Interviewer: The target is a Cupin 2 conserved barrel domain-containing protein from Chloroflexota: MPKIEYSTRLAYPPTDTRRIDPVESSPDNYKVLLENEHVRMLEMIVPAGGSDNKHSHPDETVYFITGGKTSIVDENGDTMEAELPGGATKWHPAWTHQVTNTGDTEIRAFIVDSKK

The starting binder is: DYEDFDFDKEELNKIVDDFYENFKRGKSPEERLERALELISKVKGKSSEFRPLVRVLFLQAYLSYAKEELKIDDEEADEVFEEIEEELEEYLEQ

Co-folded model of the target and the binder:
């Protein structure tokens, strides 16, 4: 239960956690639904066969409104492929990546980005 | 071609603010989980569009708490994520 030294762990500025803002880099794919002191909530839309541009998220949770097939390339060049149904929820620690919709249906999701 | 949700941003912001104020009062992992589930019950009869948002909010808030306060690592976070998602599914079936 001890409250650890939260301020000390946050003394390092999180400048790199939002190095490439998804709304700025991929305005056709990301729309801000809400932003306050706690979270930034986004809607993501990637058309069939389309892709977004490279962008960054802090720790994020994603709910797929419609699912689909994706190919994701992270900043290290590692590629991940997934097929997820609508209703799927995923979590990922902070990262920078680029998403391609490799399927034939639109992918739409809700995203919650944390604010530390 | 319905690509956007119509929702009341002020209602959404109030839900999020009320959630975080209530959630942060939890003093144990069990109390934090119970307070997060209370948010789900408050929106259970509302528009179906809010249920996905509240679900994501709940999972994100609990995982952030677990990593920051309980010091779990990313692998443990995946396990916690699956466990609380299962509890959420059971809660919603009631």
């Amino acid at each position: 239960m001890p409250k650890i030294e939260y301020s000390t762990r946050l003394a390092y500025p999180p400048t790199d956690t939002r190095r490439i803002d998804p709304v700025e880099s991929s305005p056709d794919n990301y729309k801000v639904l809400l932003e306050n002191e706690h979270v930034r909530m986004l809607e993501m839309i990637v058309p069939a066969g389309g892709s977004d541009n490279k962008h960054s998220h802090p720790d994020e949770t994603v709910y797929f409104i419609t699912g689909g097939k994706t190919s994701i390339v992270d900043e290290n060049g590692d590629t991940m492929e997934a097929e997820l149904p609508g209703g799927a929820t995923k979590w990922h620690p902070a990262w920078t990546h680029q998403v391609t919709n490799t399927g034939d249906t639109e992918i739409r999701a809700f995203i919650v980005d944390s604010k530390k | 071609d319905y690509e956007d949700f119509d929702f009341d941003k002020e209602e959404l912001n109030k839900i999020v603010d009320d959630f975080y104020e209530n959630f942060k009062r939890g003093k144990s992992p069990e109390e934090r989980l119970e307070r997060a589930l209370e948010l789900i019950s408050k929106v259970k009869g509302k528009s179906s569009e809010f249920r996905p948002l509240v679900r994501v909010l709940f999972l994100q808030a609990y995982l952030s708490y677990a990593k920051e306060e309980l010091k779990i690592d990313d692998e443990e976070a995946d396990e916690v994520f699956e466990e609380i998602e299962e509890e959420l599914e059971e809660y919603l079936e009631q």

Designer: Every structure and effect on binding here is computed from a prediction of the interface, not measured.

Interviewer: Take binder changes K9→N/D17→W/Y20→R/L63→Y. On the target, K9 grazes V32 and L33, D17 hydrogen-bonds to N36, Y20 lies against H38 and V39, and L63 against W91. What is the predicted consequence?

Designer: Decline, and a large one. The variant has no reliable placement on the target, so contacts cannot identify the cause. The start remains the working design.

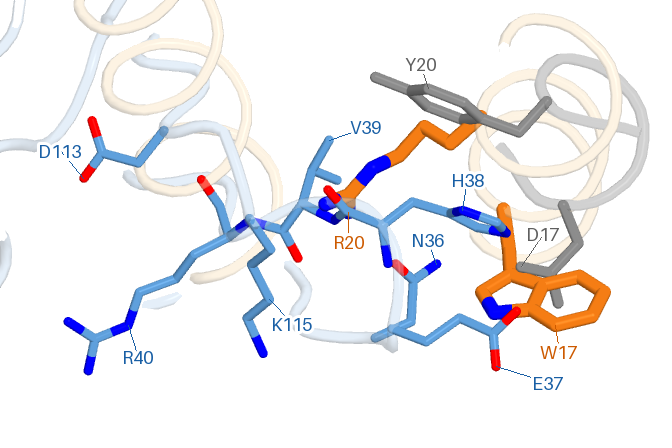
Y20→R and D17→W, overlaid on the earlier pose near target N36, H38 and V39, with old side chains gray, new ones orange and target residues blue. These views use one predicted model apiece and draw its polar contacts as dashes; the text counts only contacts that most of the models share.

Interviewer: Assume F5→K/L59→D/K67→N/E85→D. F5 touches target I65 and F110, K67 pairs with target D59 and touches W91, and L59 and E85 skim target T89. Is binding predicted to drop?

Designer: Yes. D59 of the binder hydrogen-bonds to target T89, but the other changed residues lose contact and the pose shifts. Losing a hydrophobic contact and a salt bridge together may explain it.

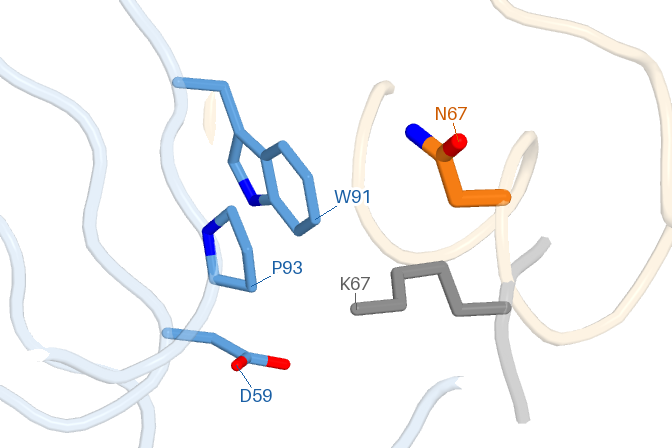
K67→N beside target D59, W91 and P93.

Interviewer: How does E3→A/K9→E/K71→G/F81→H change affinity? E3 makes a backbone hydrogen bond to target R108, K9 and K71 are peripheral, and F81 covers target T89, K90 and W91.

Designer: Probably leaves it unchanged. A3 loses contact, while H81 stays against target K90 and W91 and hydrogen-bonds to T89, so another ring seems tolerable. The start stays.

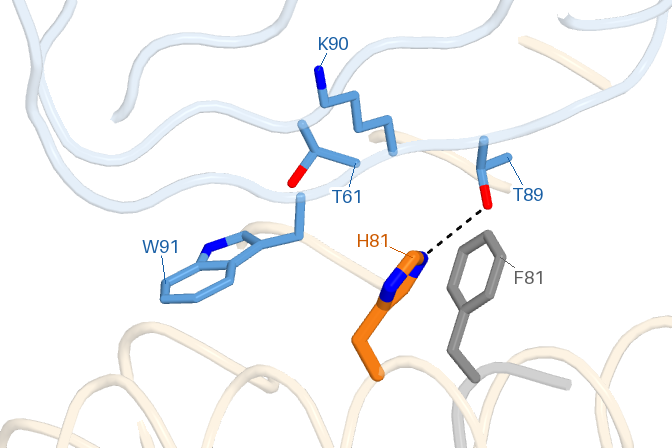
F81→H near target T89, K90 and W91.

Interviewer: Does E49→D/V56→I/L70→E/D78→Q weaken the hold? V56 sits on target T61, Y63 and V112, D78 brushes W91, and the others make no lasting contact.

Designer: No, the predicted hold is firmer, and this becomes the working design. I56, in the third helix, also reaches target F110 and I111, and Q78 settles against W91. Isoleucine's extra carbon may fill that hydrophobic strand surface better, though no change is isolated.

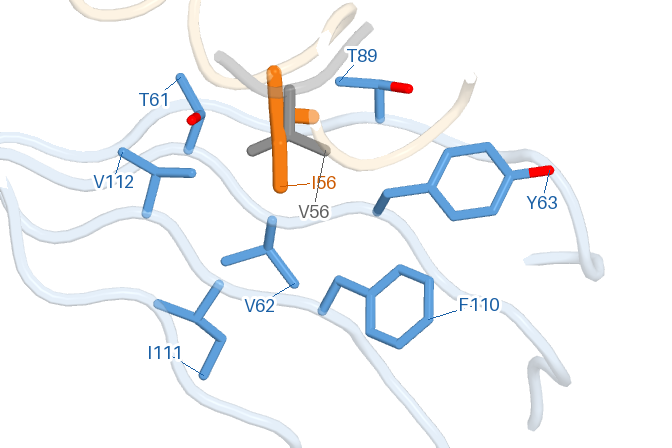
V56→I among target T61, Y63, F110, I111 and V112.

Interviewer: P52, in the same helix, touches target Y63 and F110. Give me the prediction for P52→I.

Designer: Improvement, so it is carried forward. I52 meets the same rings, and binder D49 gains a salt bridge to target R108. Isoleucine may cover the rings better, and it restores the backbone NH that proline lacks.

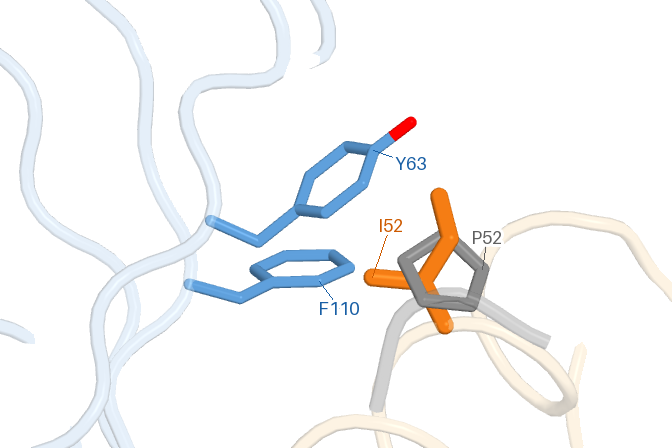
P52→I against target Y63 and F110.

Interviewer: Suppose Y20→F/L57→I/F81→Y/E85→D. On the target, Y20 contacts H38 and V39, L57 meets M41, F81 spans T61 and T89 to W91, and E85 hydrogen-bonds to T89. Should binding drop?

Designer: Yes, it is predicted to fall sharply. F20 keeps its partners and Y81 gains hydrogen bonds to target T89 and K90, but I57 leaves target M41, D85 loses its bond and the bridge to target R108 goes. The new bonds apparently cannot offset those losses.

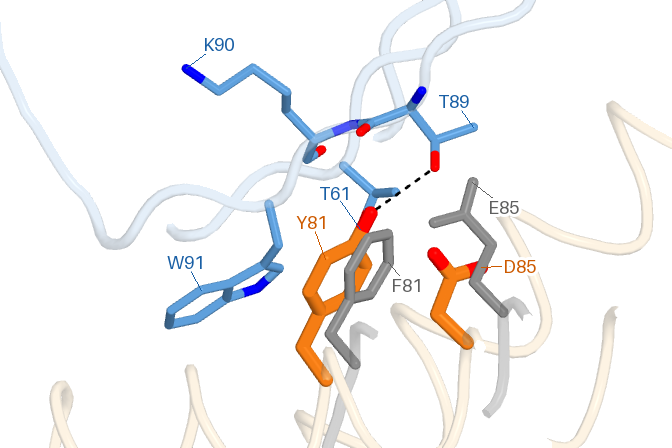
F81→Y and E85→D near target T89, K90 and W91.

Interviewer: What does E85→D alone do to affinity, given E85's bond to target T89?

Designer: Probably nothing, and it isn't kept. The shorter aspartate hardly reaches that threonine, so the bond seems dispensable and its loss alone is unlikely to explain the previous fall.

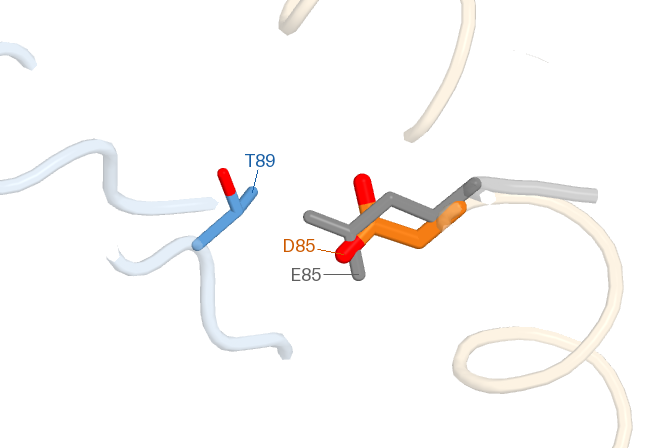
E85→D beside target T89.

Interviewer: Does K9→L/I52→T/R55→Y/I56→Q loosen the grip? K9 is marginal, R55 has no stable partner, and both isoleucines rest on target Y63 and F110.

Designer: Yes, the predicted grip is weaker. T52 and Q56 still touch those rings, and Q56 hydrogen-bonds to target T61 and the F110 backbone, while binder Q60 loses its bonds to that threonine. Polar groups probably pay to shed water on this hydrophobic patch.

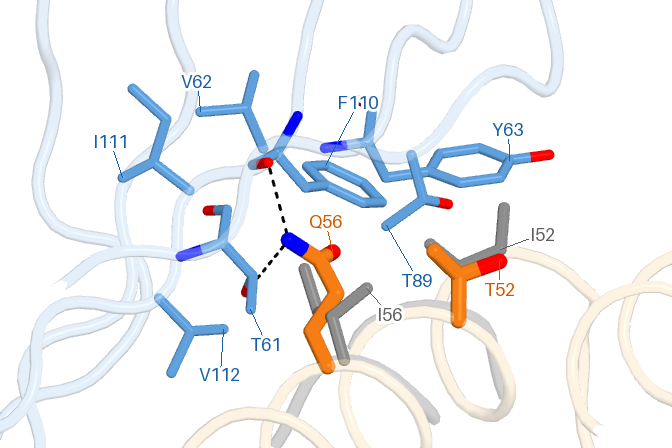
I56→Q and I52→T near target T61, Y63 and F110.

Interviewer: Y2 now just grazes target K31, I72 has no regular contact, and E85 bonds to target T89. A verdict on the predicted effect of Y2→F/I72→L/E85→L?

Designer: Improvement, giving a new working design. F2, in the opening loop, nestles among target D28 to K31, E43 and I45. L85 leans on target T89, and binder E3 pairs with target R108. Dropping the hydroxyl may let the ring bury itself, but the changes share the credit.

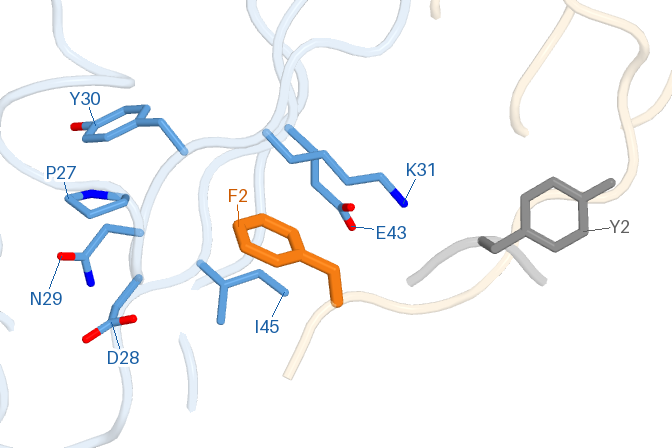
Y2→F among target D28 to K31, E43 and I45, with the old binder overlaid on the new pose.

Interviewer: Assume E3→A/R55→M/L63→V. E3 has that salt bridge, R55 skims target Y63, and L63 touches target W91. Is a drop predicted?

Designer: No, binding should stay level, and we keep the working design. A3's backbone bonds to target E43, M55 lies on target Y63, and V63 still reaches W91. Small gains and losses may cancel.

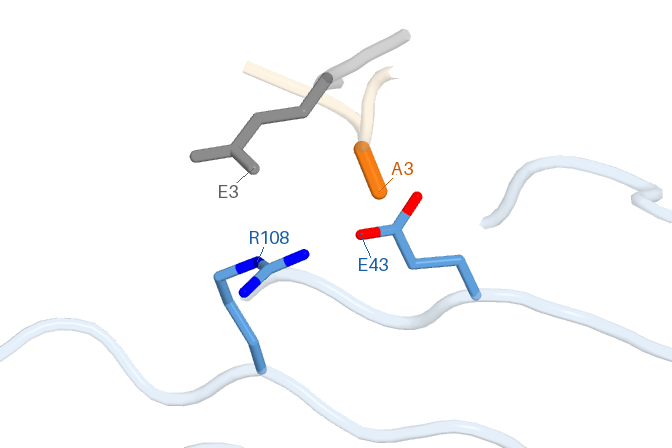
E3→A near target E43 and R108.

Interviewer: And how does E3→A by itself affect affinity, with the bridge to target R108 at stake?

Designer: Probably leaves it as it is, so E3 stays. Alanine's backbone hydrogen-bonds to target K31 and E43, which may compensate for the lost charge pair.

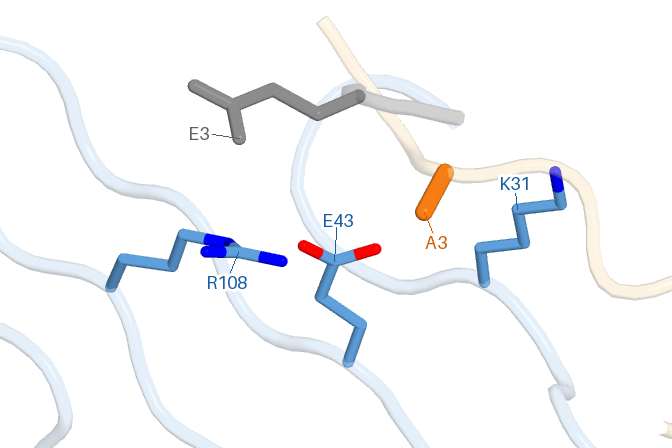
E3→A near target K31, E43 and R108.

Interviewer: Does F2→M/F5→R/Y20→S/Q60→N reduce the hold? F2 occupies its niche. On the target, F5 touches L33, E43 and F110, Y20 touches H38 and V39, and Q60 bonds to D59, T61 and S114.

Designer: No, the predicted hold is about the same, and nothing is adopted. M2 and R5 disengage, S20 keeps target H38, and N60 keeps target V112 and S114. The contacts don't explain such tolerance, which cautions against calling F2 essential.

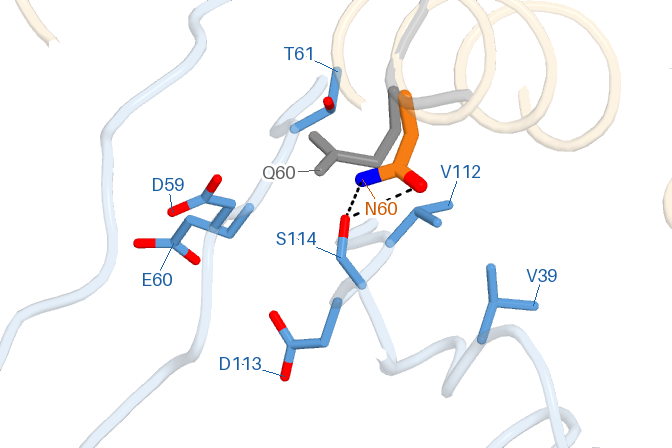
Q60→N near target D59, T61, V112 and S114.

Interviewer: Q78, in the fourth helix, rests on target W91. The predicted effect of Q78→A?

Designer: None, so Q78 remains. Alanine still touches the tryptophan, suggesting the amide adds little.

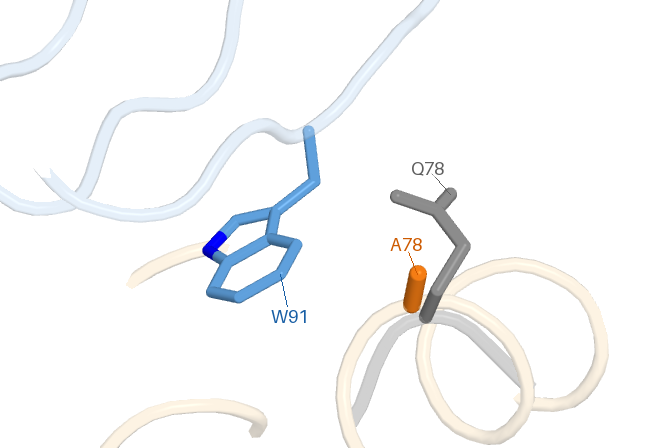
Q78→A beside target W91.

Interviewer: Suppose V16→Y/I56→Y/Q60→H/A77→Y. V16 touches target L34, I56 the patch around target F110, Q60 has its hydrogen bonds, and A77 faces target W91. Is binding expected to drop?

Designer: Yes, steeply. Y16 moves to target N36 and H38, and Y56 leaves F110 and V112 for T89. H60 bonds only to target T61, while Y77 stays on W91. The rings may be too bulky for a close fit, though none is tested alone.

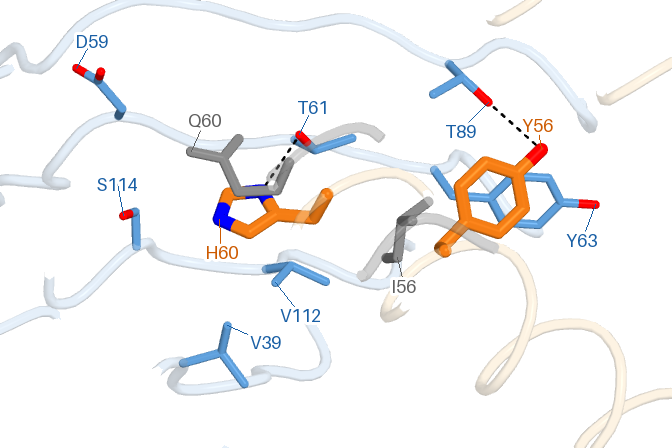
Q60→H and I56→Y near target T61, Y63, T89 and V112.

Interviewer: How does E3→H/F81→R/L85→I change affinity? E3 pairs with target R108, F81 spans target T61 and T89 to W91, and L85 touches T89.

Designer: Probably lowers it. H3 bonds to target E43, and both bridges to R108 vanish. R81 keeps target W91 and bonds to the T89 backbone but covers less surface, and I85 nearly loses contact. Thinner packing in this corner is a plausible cause.

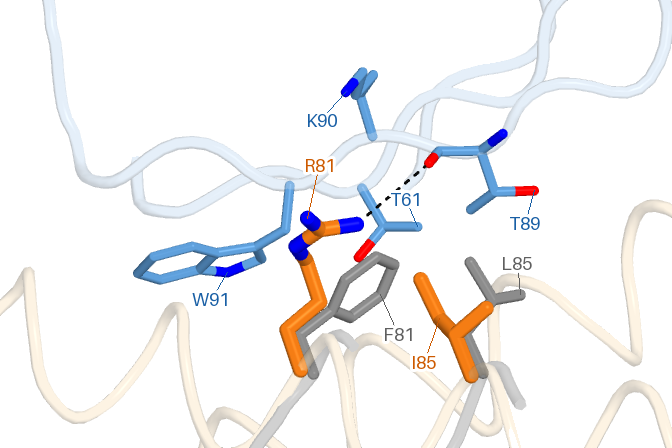
F81→R and L85→I near target T89, K90 and W91.

Interviewer: Does L85→M, at that contact with target T89, weaken the hold?

Designer: No, the predicted hold is unaffected, and leucine stays. Methionine, similarly nonpolar, makes the same contact.

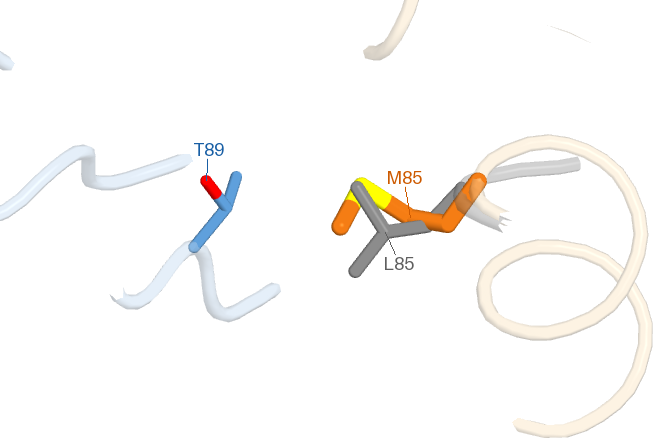
L85→M beside target T89.

Interviewer: D1 brushes target I45, N13 touches target L34 and bonds to N36, and F23 has no steady partner. What is predicted for D1→S/N13→D/F23→M?

Designer: None. D13 keeps the bond to target N36, and the other positions remain peripheral, which probably explains it.

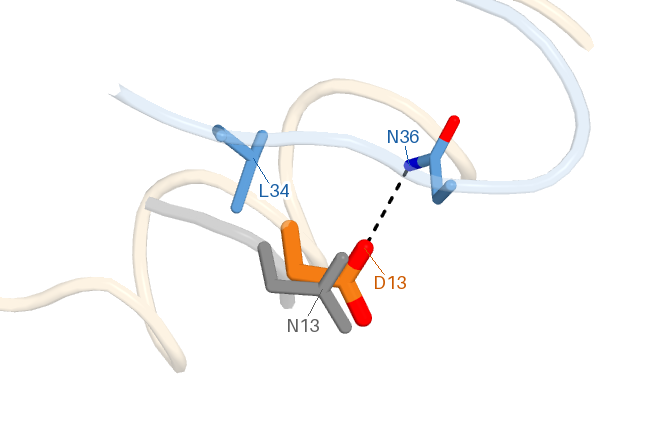
N13→D near target L34 and N36.

Interviewer: Which design is best overall?

Designer: The working design, carrying Y2→F/E49→D/P52→I/V56→I/L70→E/I72→L/D78→Q/E85→L. It is predicted to bind far better than the start, with a confidently modelled interface: DFEDFDFDKEELNKIVDDFYENFKRGKSPEERLERALELISKVKGKSSDFRILVRILFLQAYLSYAKEEEKLDDEEAQEVFEEILEELEEYLEQ

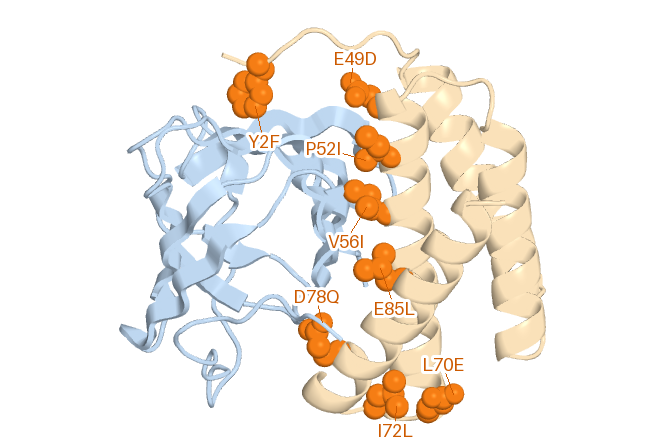
The whole final complex, with the target pale blue, the binder pale orange and side chains that differ from the start as orange spheres.

Interviewer: What does this target want from a binder?

Designer: The predictions favor medium-sized hydrophobic side chains over the target's Y63, F110 and V112 strands. Isoleucine at binder 52 has the cleanest evidence, joined by I56, with L53 and L57 reaching target M41. Beside these, an amide at binder 60 hydrogen-bonds to target S114, and glutamine also reaches T61.

Around target T89 and W91, they favor phenylalanine at binder 81, with histidine apparently tolerated, and leucine or methionine at 85. Binder F2 and F5 add packing, and K67 pairs with target D59. The loop phenylalanines seem replaceable, however, as do E3 and Q78.

Avoid polar replacements at binder 52 and 56, several bulky rings added at once, and arginine or tyrosine at 81. All appear in variants predicted to bind worse, though always alongside other changes. On this surface, extra hydrogen bonds seem a poor trade for close hydrophobic packing.